# Redesigning a minibinder against a phage major tail protein

This site poses a mixed chemical problem: a β strand offers backbone hydrogen bonds, while the surface around it interleaves hydrophobic side chains with acidic ones. A binder has to cover the former without stranding the latter away from water or a polar partner. The target is a TP901-1 family phage major tail protein from Bacillales, possibly a single domain of it. All structures and binding effects here are computed from modelled complexes, and none is measured.

Target sequence: MAKGVNFLLFVNTGTDAVPTWTKVAGQKGGTLTREYDTIDVTSKDNMGWNDEEYGNASWSIEADGLLVEDDAGFLALEAAFEGAEYVKVRFQTQAGNNYEGSAIISDFSVEAPYDDSATYSLTLNGKGAYTKTVTP

Starting binder, 81 residues: SEVIVEHDLKGIDEDVLEEIVDKAKEVLAGELSLTSFFNDIVDEVDDIDSVEVGLHRKNGKKYLTVFIEYDGRVFKLRAKQ

A model of the two together, with the target as the first chain:
């Protein structure tokens, strides 16, 4: 059995002022990716070598898990995809660090391999920056 | 909306194919959820080996993909809003 990283995805089903962080059930895996664009600033004075500087930062989350069709967290994400709405999400690490931000859902899929267990997969693309907090 | 069906020949009953195409249009129109569409496929196609349905949103449009393996055959569908 592969050793899983204990990351949890939550969606805010409350308000911005009084959030309700609802866990998305059935989670099997999740990855938070952070990256910078690079800006080519190469000039002829670089003697033919590339030169780059940091551009915009971005973040994204890929998550998958067992489908629980009446799960409030899953339904909130499905509704946000259908309505083309932003969601507030929290990606929580094993150490209790929370990475919170607004995101859109660009990809949403459901599949069932041989054993009849259905799974979901989601891609969330961050809007703006995330913030980091620690759950006591 | 545009629907492009790609499949092995004679892979699926024509009545079932027509229903899947109609439901795919409903999914793109927001009239049927992806999860309900998934469940409908599982209910209608005998001897499914695997099924995947997916939505992708780009530039304000929805794109649907369907991939079904059953009885050693493959059915693929792509559609866009």
């Amino acid at each position: 059995m592969a050793k899983g990283v204990n990351f949890l995805l939550f969606v805010n089903t409350g308000t911005d002022a009084v959030p309700t962080w609802t866990k998305v059930a059935g989670q099997k895996g999740g990855t938070l990716t952070r990256e910078y664009d690079t800006i080519d600033v190469t000039s002829k004075d670089n003697m033919g070598w590339n030169d780059e500087e940091y551009g915009n930062a971005s973040w994204s989350i890929e998550a998958d898990g067992l489908l629980v069709e009446d799960d409030a967290g899953f339904l909130a994400l499905e509704a946000a995809f259908e309505g083309a709405e932003y969601v507030k999400v929290r990606f929580q690490t094993q150490a209790g660090n929370n990475y919170e931000g607004s995101a859109i859902i660009s990809d949403f899929s459901v599949e069932a391999p041989y054993d009849d267990s259905a799974t979901y997969s989601l891609t969330l693309n961050g809007k703006g920056a995330y913030t980091k907090t620690v759950t006591p | 909306s545009e629907v492009i069906v790609e499949h092995d020949l004679k892979g699926i009953d024509e009545d079932v194919l027509e229903e899947i195409v109609d439901k795919a249009k409903e999914v793109l129109a927001g009239e049927l959820s992806l999860t309900s569409f998934f469940n409908d496929i599982v209910d209608e196609v005998d001897d499914i080996d695997s099924v995947e349905v997916g939505l992708h949103r780009k530039n304000g449009k929805k794109y649907l993909t369907v991939f079904i393996e059953y009885d050693g055959r493959v059915f693929k569908l792509r559609a866009k809003q």

In the starting model, the binder's second strand pairs with the target's, with V51, V53, L55 and R57 making backbone hydrogen bonds to target A112, V110, F108 and S106, respectively. The binder's second helix lies alongside and contributes L34, T35, F38 and N39. Each trial modifies the best design so far and is compared with it.

## Trial 1: G30N+E52Y+V53I+H56Y

G30N+E52Y+V53I+H56Y is predicted to be strongly deleterious, and the variant has no reliable binding pose. Binder E52 originally sits near the like charge of target E111, V53 pairs with V110, H56 hydrogen-bonds to S106 and D107, and loop residue G30 grazes E82. Removing the charge conflict looks sensible, but bulkier side chains may disturb the strand pairing. No single replacement can be blamed, and the starting design stays.

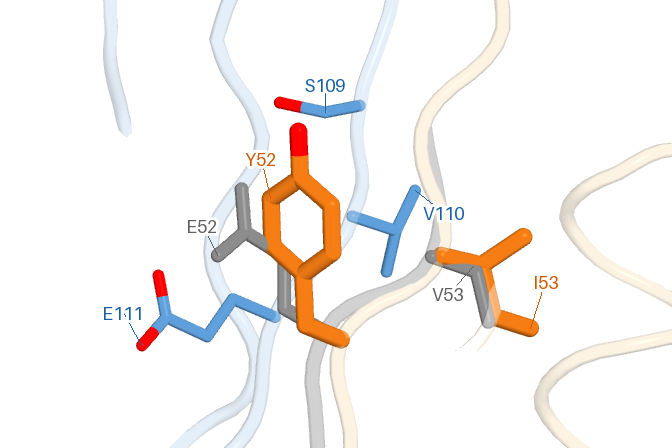
E52Y+V53I beside target S109, V110 and E111, with old side chains in gray, new ones in orange and target residues in blue. Only one of the repeated predictions is pictured each time, with dashes for its possible hydrogen bonds; the text goes by what most predictions agree on, which may be fewer bonds.

## Trial 2: F38W+E52W+G54W+R57W

For F38W+E52W+G54W+R57W, the predicted effect is strongly negative. Binder F38 had rested on target V110, E111, A112 and A118, G54 lay at the edge of F108 and S109, and R57 hydrogen-bonded to the backbone of F81 and E82. With tryptophan at these positions and at 52, no dependable complex emerges, plausibly because of crowding. The set is dropped.

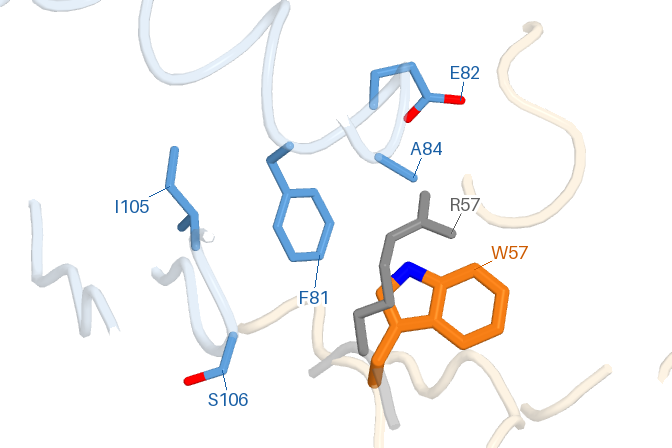
R57W overlaid on the earlier design's pose, near target F81, E82 and A84.

## Trial 3: I48F+D49R

I48F+D49R is computed to be favorable. Binder I48, in the loop before the pairing strand, has no consistent target contact, whereas F48 packs against target Y114. D49 only brushes A112, P113 and Y114, but R49 makes a backbone hydrogen bond with Y114. The pair appears to lengthen the interface, although the arginine's new bond does not involve its side chain. Both replacements are carried forward.

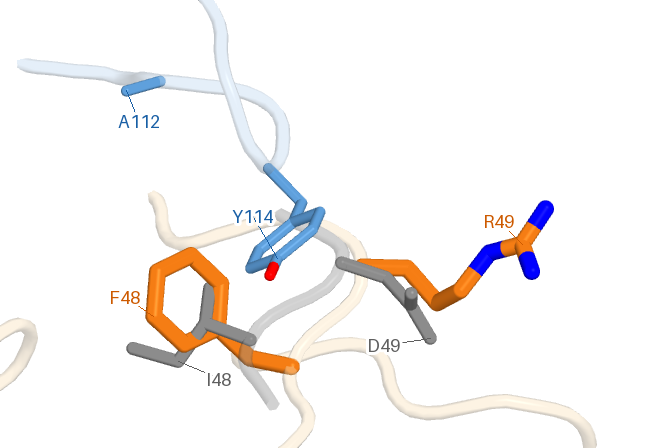
I48F+D49R beside target A112 and Y114.

## Trial 4: L34R+R57E

L34R+R57E has a strongly negative predicted effect and is discarded. Binder L34 had packed against target F108 and S109, so arginine brings charge to a largely hydrophobic contact. At 57, glutamate cannot donate side-chain hydrogen bonds to the backbone of target F81 and E82. Either could explain why the model finds no convincing placement.

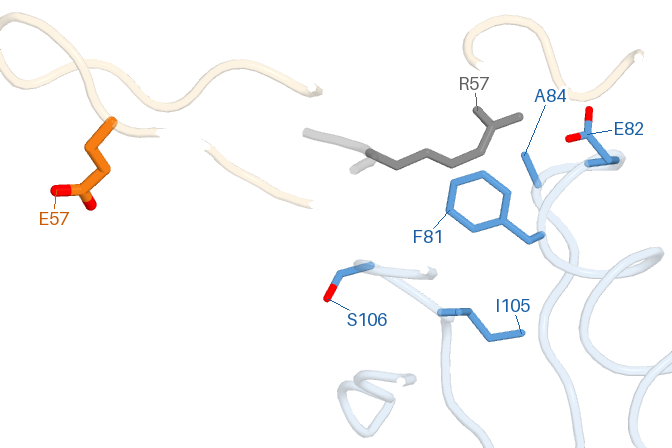
R57E superimposed on the earlier design's pose, near target F81, E82 and S106.

## Trial 5: S50V+R57Y

S50V+R57Y is computed to be highly unfavorable, again without a trustworthy pose. Binder S50 makes only glancing contact with target A112, P113 and Y114, while R57 both hydrogen-bonds to the target and lies against F81 and A84. Tyrosine probably cannot reproduce that combination, though valine may contribute to the loss. Neither is kept.

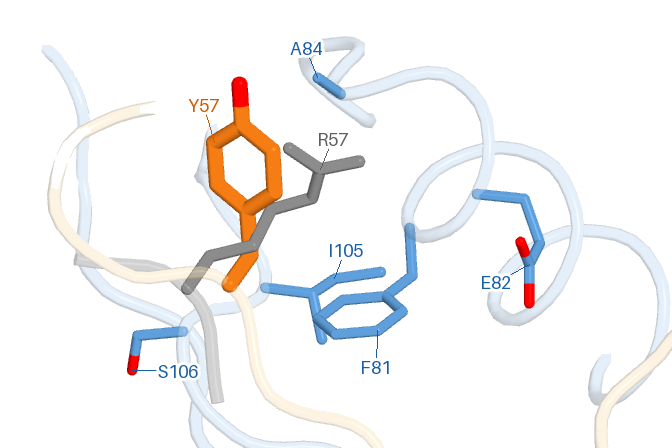
R57Y beside target F81, E82, A84 and S106.

## Trial 6: N39F+E52K+L55A+H56K

N39F+E52K+L55A+H56K is predicted to be beneficial. On the binder helix, F39 trades a hydrogen bond to target E69 for packing against L67 and E69. K52 still lies against target E111, now without the like-charge conflict. A55 retains both the F81 contact and the backbone bond to F108, while K56 loses histidine's hydrogen bonds but stays against D107. Elsewhere, binder L34 gains a backbone hydrogen bond to target E82, and T35 stops packing on E69.

Lysines should suit this acidic strand, although neither forms a salt bridge in this model. The gain belongs to the set as a whole, which becomes the best design so far.

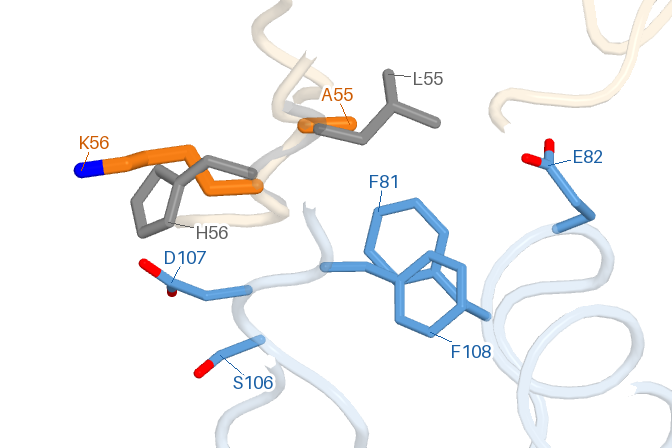
L55A+H56K beside target F81, D107 and F108.

## Trial 7: F38W

F38W on its own is predicted to be strongly deleterious. The indole still reaches target V110, A112 and A118, but the contact with E111 disappears. That modest change hardly accounts for so large a penalty, so a reasonable inference is that the space between binder helix and target strand fits a larger ring poorly. F38 stays.

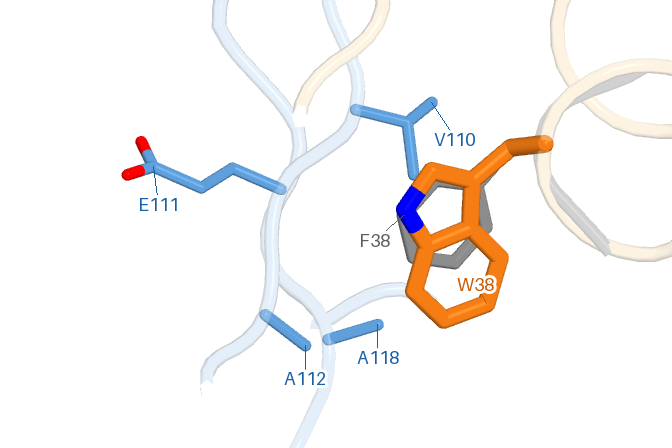
F38W against target V110, E111, A112 and A118.

## Trial 8: L32A+L34I+F48I+R57E

With L32A+L34I+F48I+R57E, the predicted effect is strongly negative. Binder E57 keeps its backbone bond to target S106 but loses arginine's hydrogen bonds and packing around F81, E82 and A84. I48 gives up Y114, and binder K62 exchanges its salt bridge with E82 for a hydrogen bond to the backbone. I34 contacts F81 and F108 but loses its bond to E82, which A32 merely grazes.

Binder R49 and S50 pick up packing on target Y114 and P113, apparently too little to offset losses at both ends of the strand. The variant is set aside.

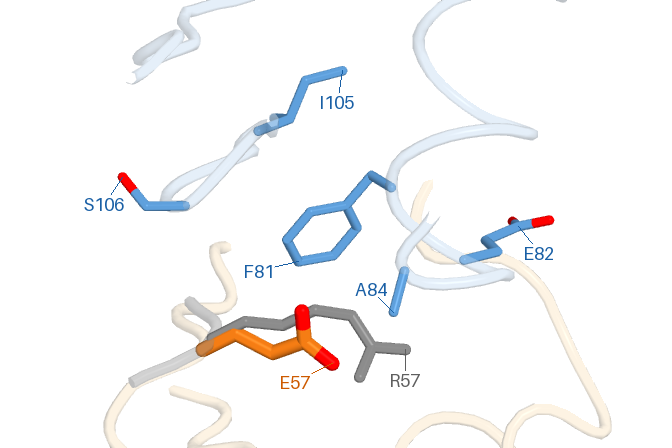
R57E beside target F81, E82, A84 and S106.

## Trial 9: F38L+R49D+A55L+R57E

F38L+R49D+A55L+R57E is computed to be highly unfavorable and is not retained. Binder L38 covers target V110, E111 and A112 but not A118, and L34 gains contact with V110. D49 and L55 preserve their predecessors' contacts. E57 again holds only its backbone bond to S106, and the salt bridge from binder K62 to target E82 breaks. The losses around E82 are the likeliest cause, though nothing here isolates them.

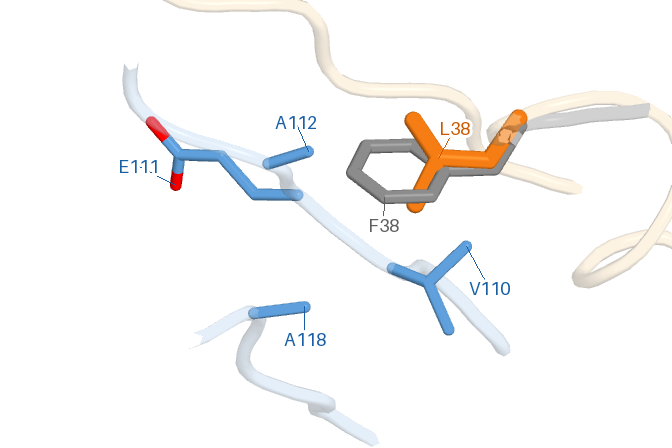
F38L against target V110, E111, A112 and A118.

## Trial 10: S50K

S50K is predicted to be roughly neutral. Lysine turns a marginal contact into packing against target P113, and binder K52 forms a salt bridge with E111, but F48 comes off Y114. These changes may simply cancel, and the best design so far keeps S50.

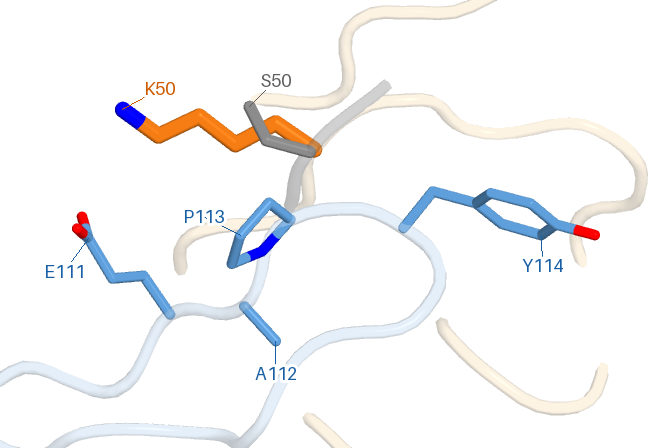
S50K near target E111, A112, P113 and Y114.

## Trial 11: V53M+R57F

The predicted effect of V53M+R57F is strongly negative. Binder M53 keeps the backbone bond to target V110 and adds packing against it. F57 still covers F81 and A84, but loses the hydrogen bonds to F81 and E82 along with the pairing to S106. This suggests that packing alone is insufficient at 57, with the caveat that methionine may carry its own cost. Both are dropped.

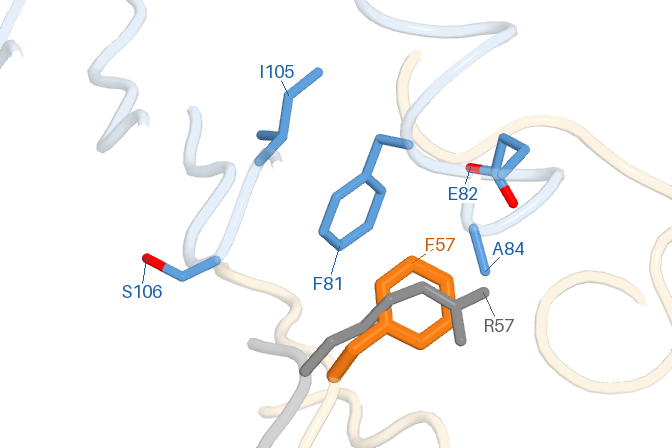
R57F beside target F81, E82, A84 and S106.

## Trial 12: L34F+R57L

L34F+R57L is predicted to be severely deleterious, leaving the binder's position unresolved. Phenylalanine may be too bulky where binder L34 met target F108, and leucine at 57 lacks the donors that arginine offered to F81 and E82. The two effects cannot be separated, and neither replacement is adopted.

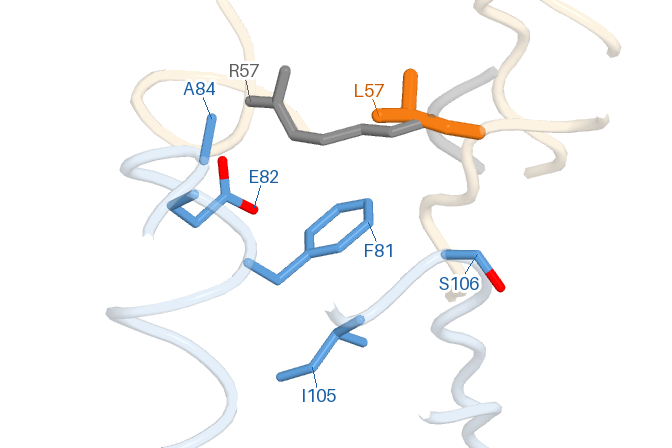
R57L overlaid on the earlier design's pose, near target F81, E82 and A84.

## Trial 13: G54L+K56W

G54L+K56W is computed to be highly unfavorable and yields no credible pose. Binder G54 sits in the paired strand, just touching target F108 and S109, and may leave little room for a side chain. Tryptophan at 56 also removes a positive charge beside target D107. The best design so far is unchanged.

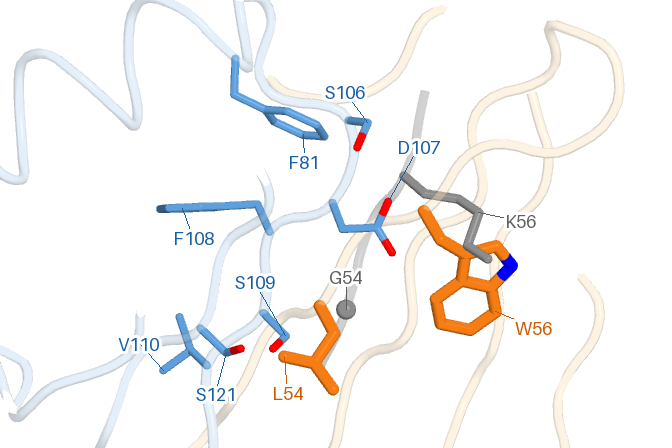
G54L+K56W laid onto the earlier design's pose, along target D107, F108 and S109.

## Trial 14: L34V

For L34V alone, the predicted effect is strongly negative. Binder L34 packs against target F108 and makes a backbone hydrogen bond to E82, whereas the valine variant cannot be placed with confidence. Valine is shorter, β-branched and less suited to a helix, so both reach and local geometry may suffer. Hydrophobicity alone seems insufficient here, and leucine stays.

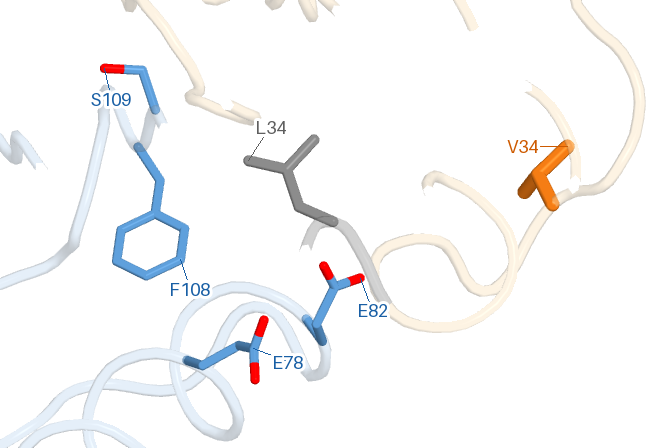
L34V superimposed on the earlier design's pose, near target E78, E82 and F108.

## Trial 15: L34I+F38Y+S50L+K56Y

L34I+F38Y+S50L+K56Y is predicted to be strongly deleterious, with no reliable complex to inspect. The set changes the shape of the binder's contact with target F108, adds a hydroxyl near V110 and A112, places leucine near P113 and removes the lysine beside D107. The helix replacements are plausible culprits given the earlier single trials at 34 and 38, but that remains an inference. None is kept.

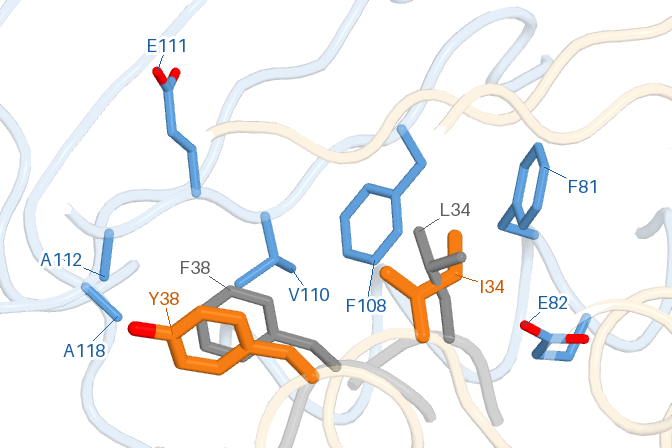
L34I+F38Y overlaid on the earlier design's pose, near target F108, V110 and A112.

## Trial 16: A55E

A55E is computed to be unfavorable. The binder keeps its packing against target F81 and its backbone bond to F108, but now places a carboxylate near E82. Since alanine and leucine make the same contacts without that charge, repulsion is the likely explanation. A55 is retained.

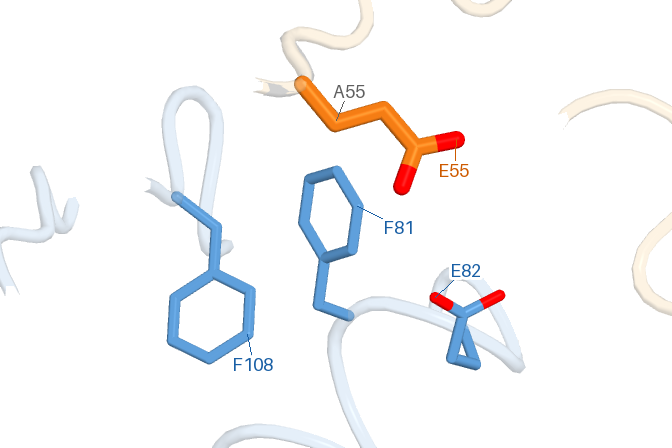
A55E beside target F81, E82 and F108.

## Trial 17: F38L

F38L by itself has a positive predicted effect. Leucine keeps target V110, E111 and A112 while giving up A118. Binder L34 gains packing on F81 and loses its backbone bond to E82, and T35 takes over the L67 contact from F39.

A smaller side chain may let the helix settle more comfortably, consistent with the penalty for tryptophan. The result also suggests that the loss in trial 9 comes from the accompanying replacements. F38L joins the best design so far.

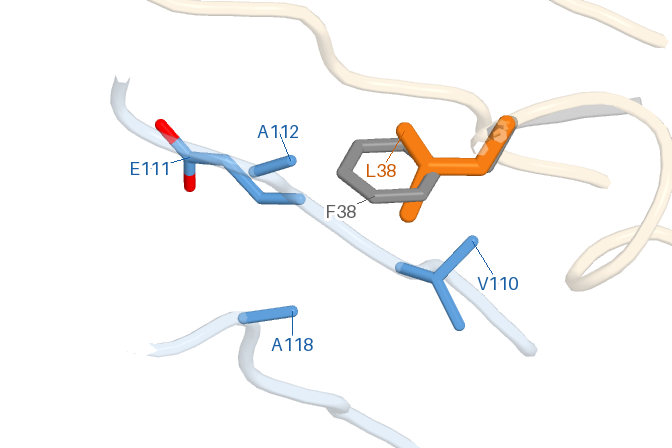
F38L beside target V110, E111, A112 and A118.

## Trial 18: E2V+I20A+T35D+K56Y

E2V+I20A+T35D+K56Y is predicted to be strongly deleterious. Binder T35 hydrogen-bonds to target E78 through both side chain and backbone, while D35 keeps the L67 contact but replaces those bonds with a like-charge encounter. Y56 still lies against D107, without lysine's charge. Binder L34 leaves F81 and gains a backbone bond to E78, as F39 picks up L67 and K62 picks up F81.

Positions 2 and 20 have no consistent target contact, though I20A could weaken the binder's fold. Repulsion at E78 is the most visible suspect, and the set is not adopted.

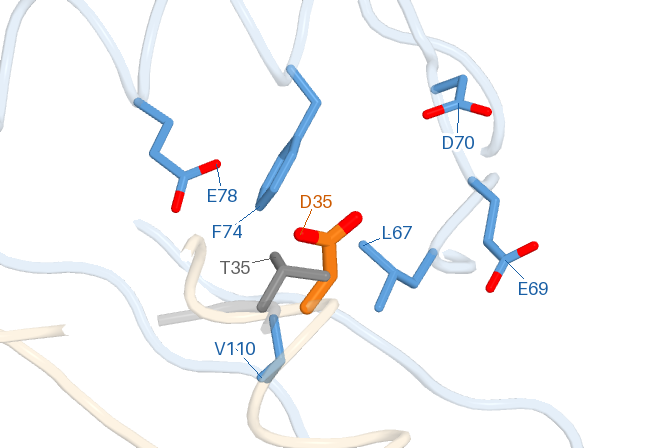
T35D near target L67, E69, F74 and E78.

## The resulting design

The overall best comes from trial 17 and carries F38L+N39F+I48F+D49R+E52K+L55A+H56K. Its modelled interface is confident, and its predicted binding is far better than that of the starting design.

Final sequence: SEVIVEHDLKGIDEDVLEEIVDKAKEVLAGELSLTSFLFDIVDEVDDFRSVKVGAKRKNGKKYLTVFIEYDGRVFKLRAKQ

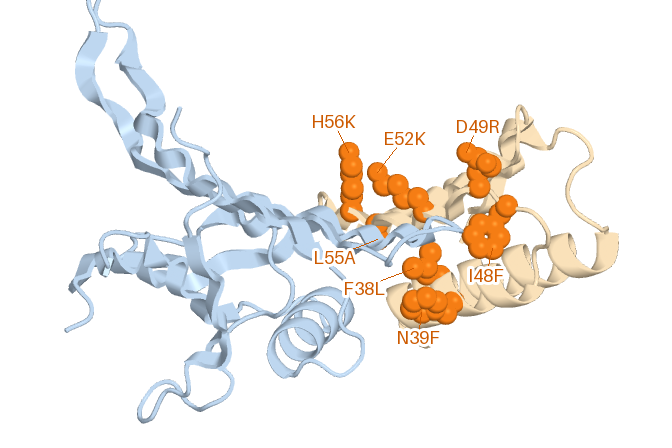
The final complex, with the target in pale blue, the binder in pale orange and side chains that differ from the start as orange spheres.

## What this target wants from a binder

The predictions favor a continuous strand pairing, from binder 49, 51, 53, 55 and 57 to target Y114, A112, V110, F108 and S106. At one end, F48 offers an aromatic partner for Y114. At the other, R57 combines packing on F81 and A84 with hydrogen bonds to the backbone of F81 and E82, while K62 forms a salt bridge with E82. Every variant replacing R57 is computed to be much worse, although each also carries other replacements.

On the binder helix, the models prefer closely fitted hydrophobic side chains: leucine at 34 against target F81 and F108, and leucine at 38 against V110, E111 and A112. T35 supplies an uncharged hydrogen-bonding partner for E78, and F39 covers E69 and A118. Lysines at 52 and 56, facing target E111 and D107, and a small uncharged residue at 55 are supported as a group with F39.

The predictions argue against valine at 34, tryptophan at 38 and glutamate at 55, each tested alone. With less certainty, they also discourage an acid at 35 or 57 and any bulky substitute for G54.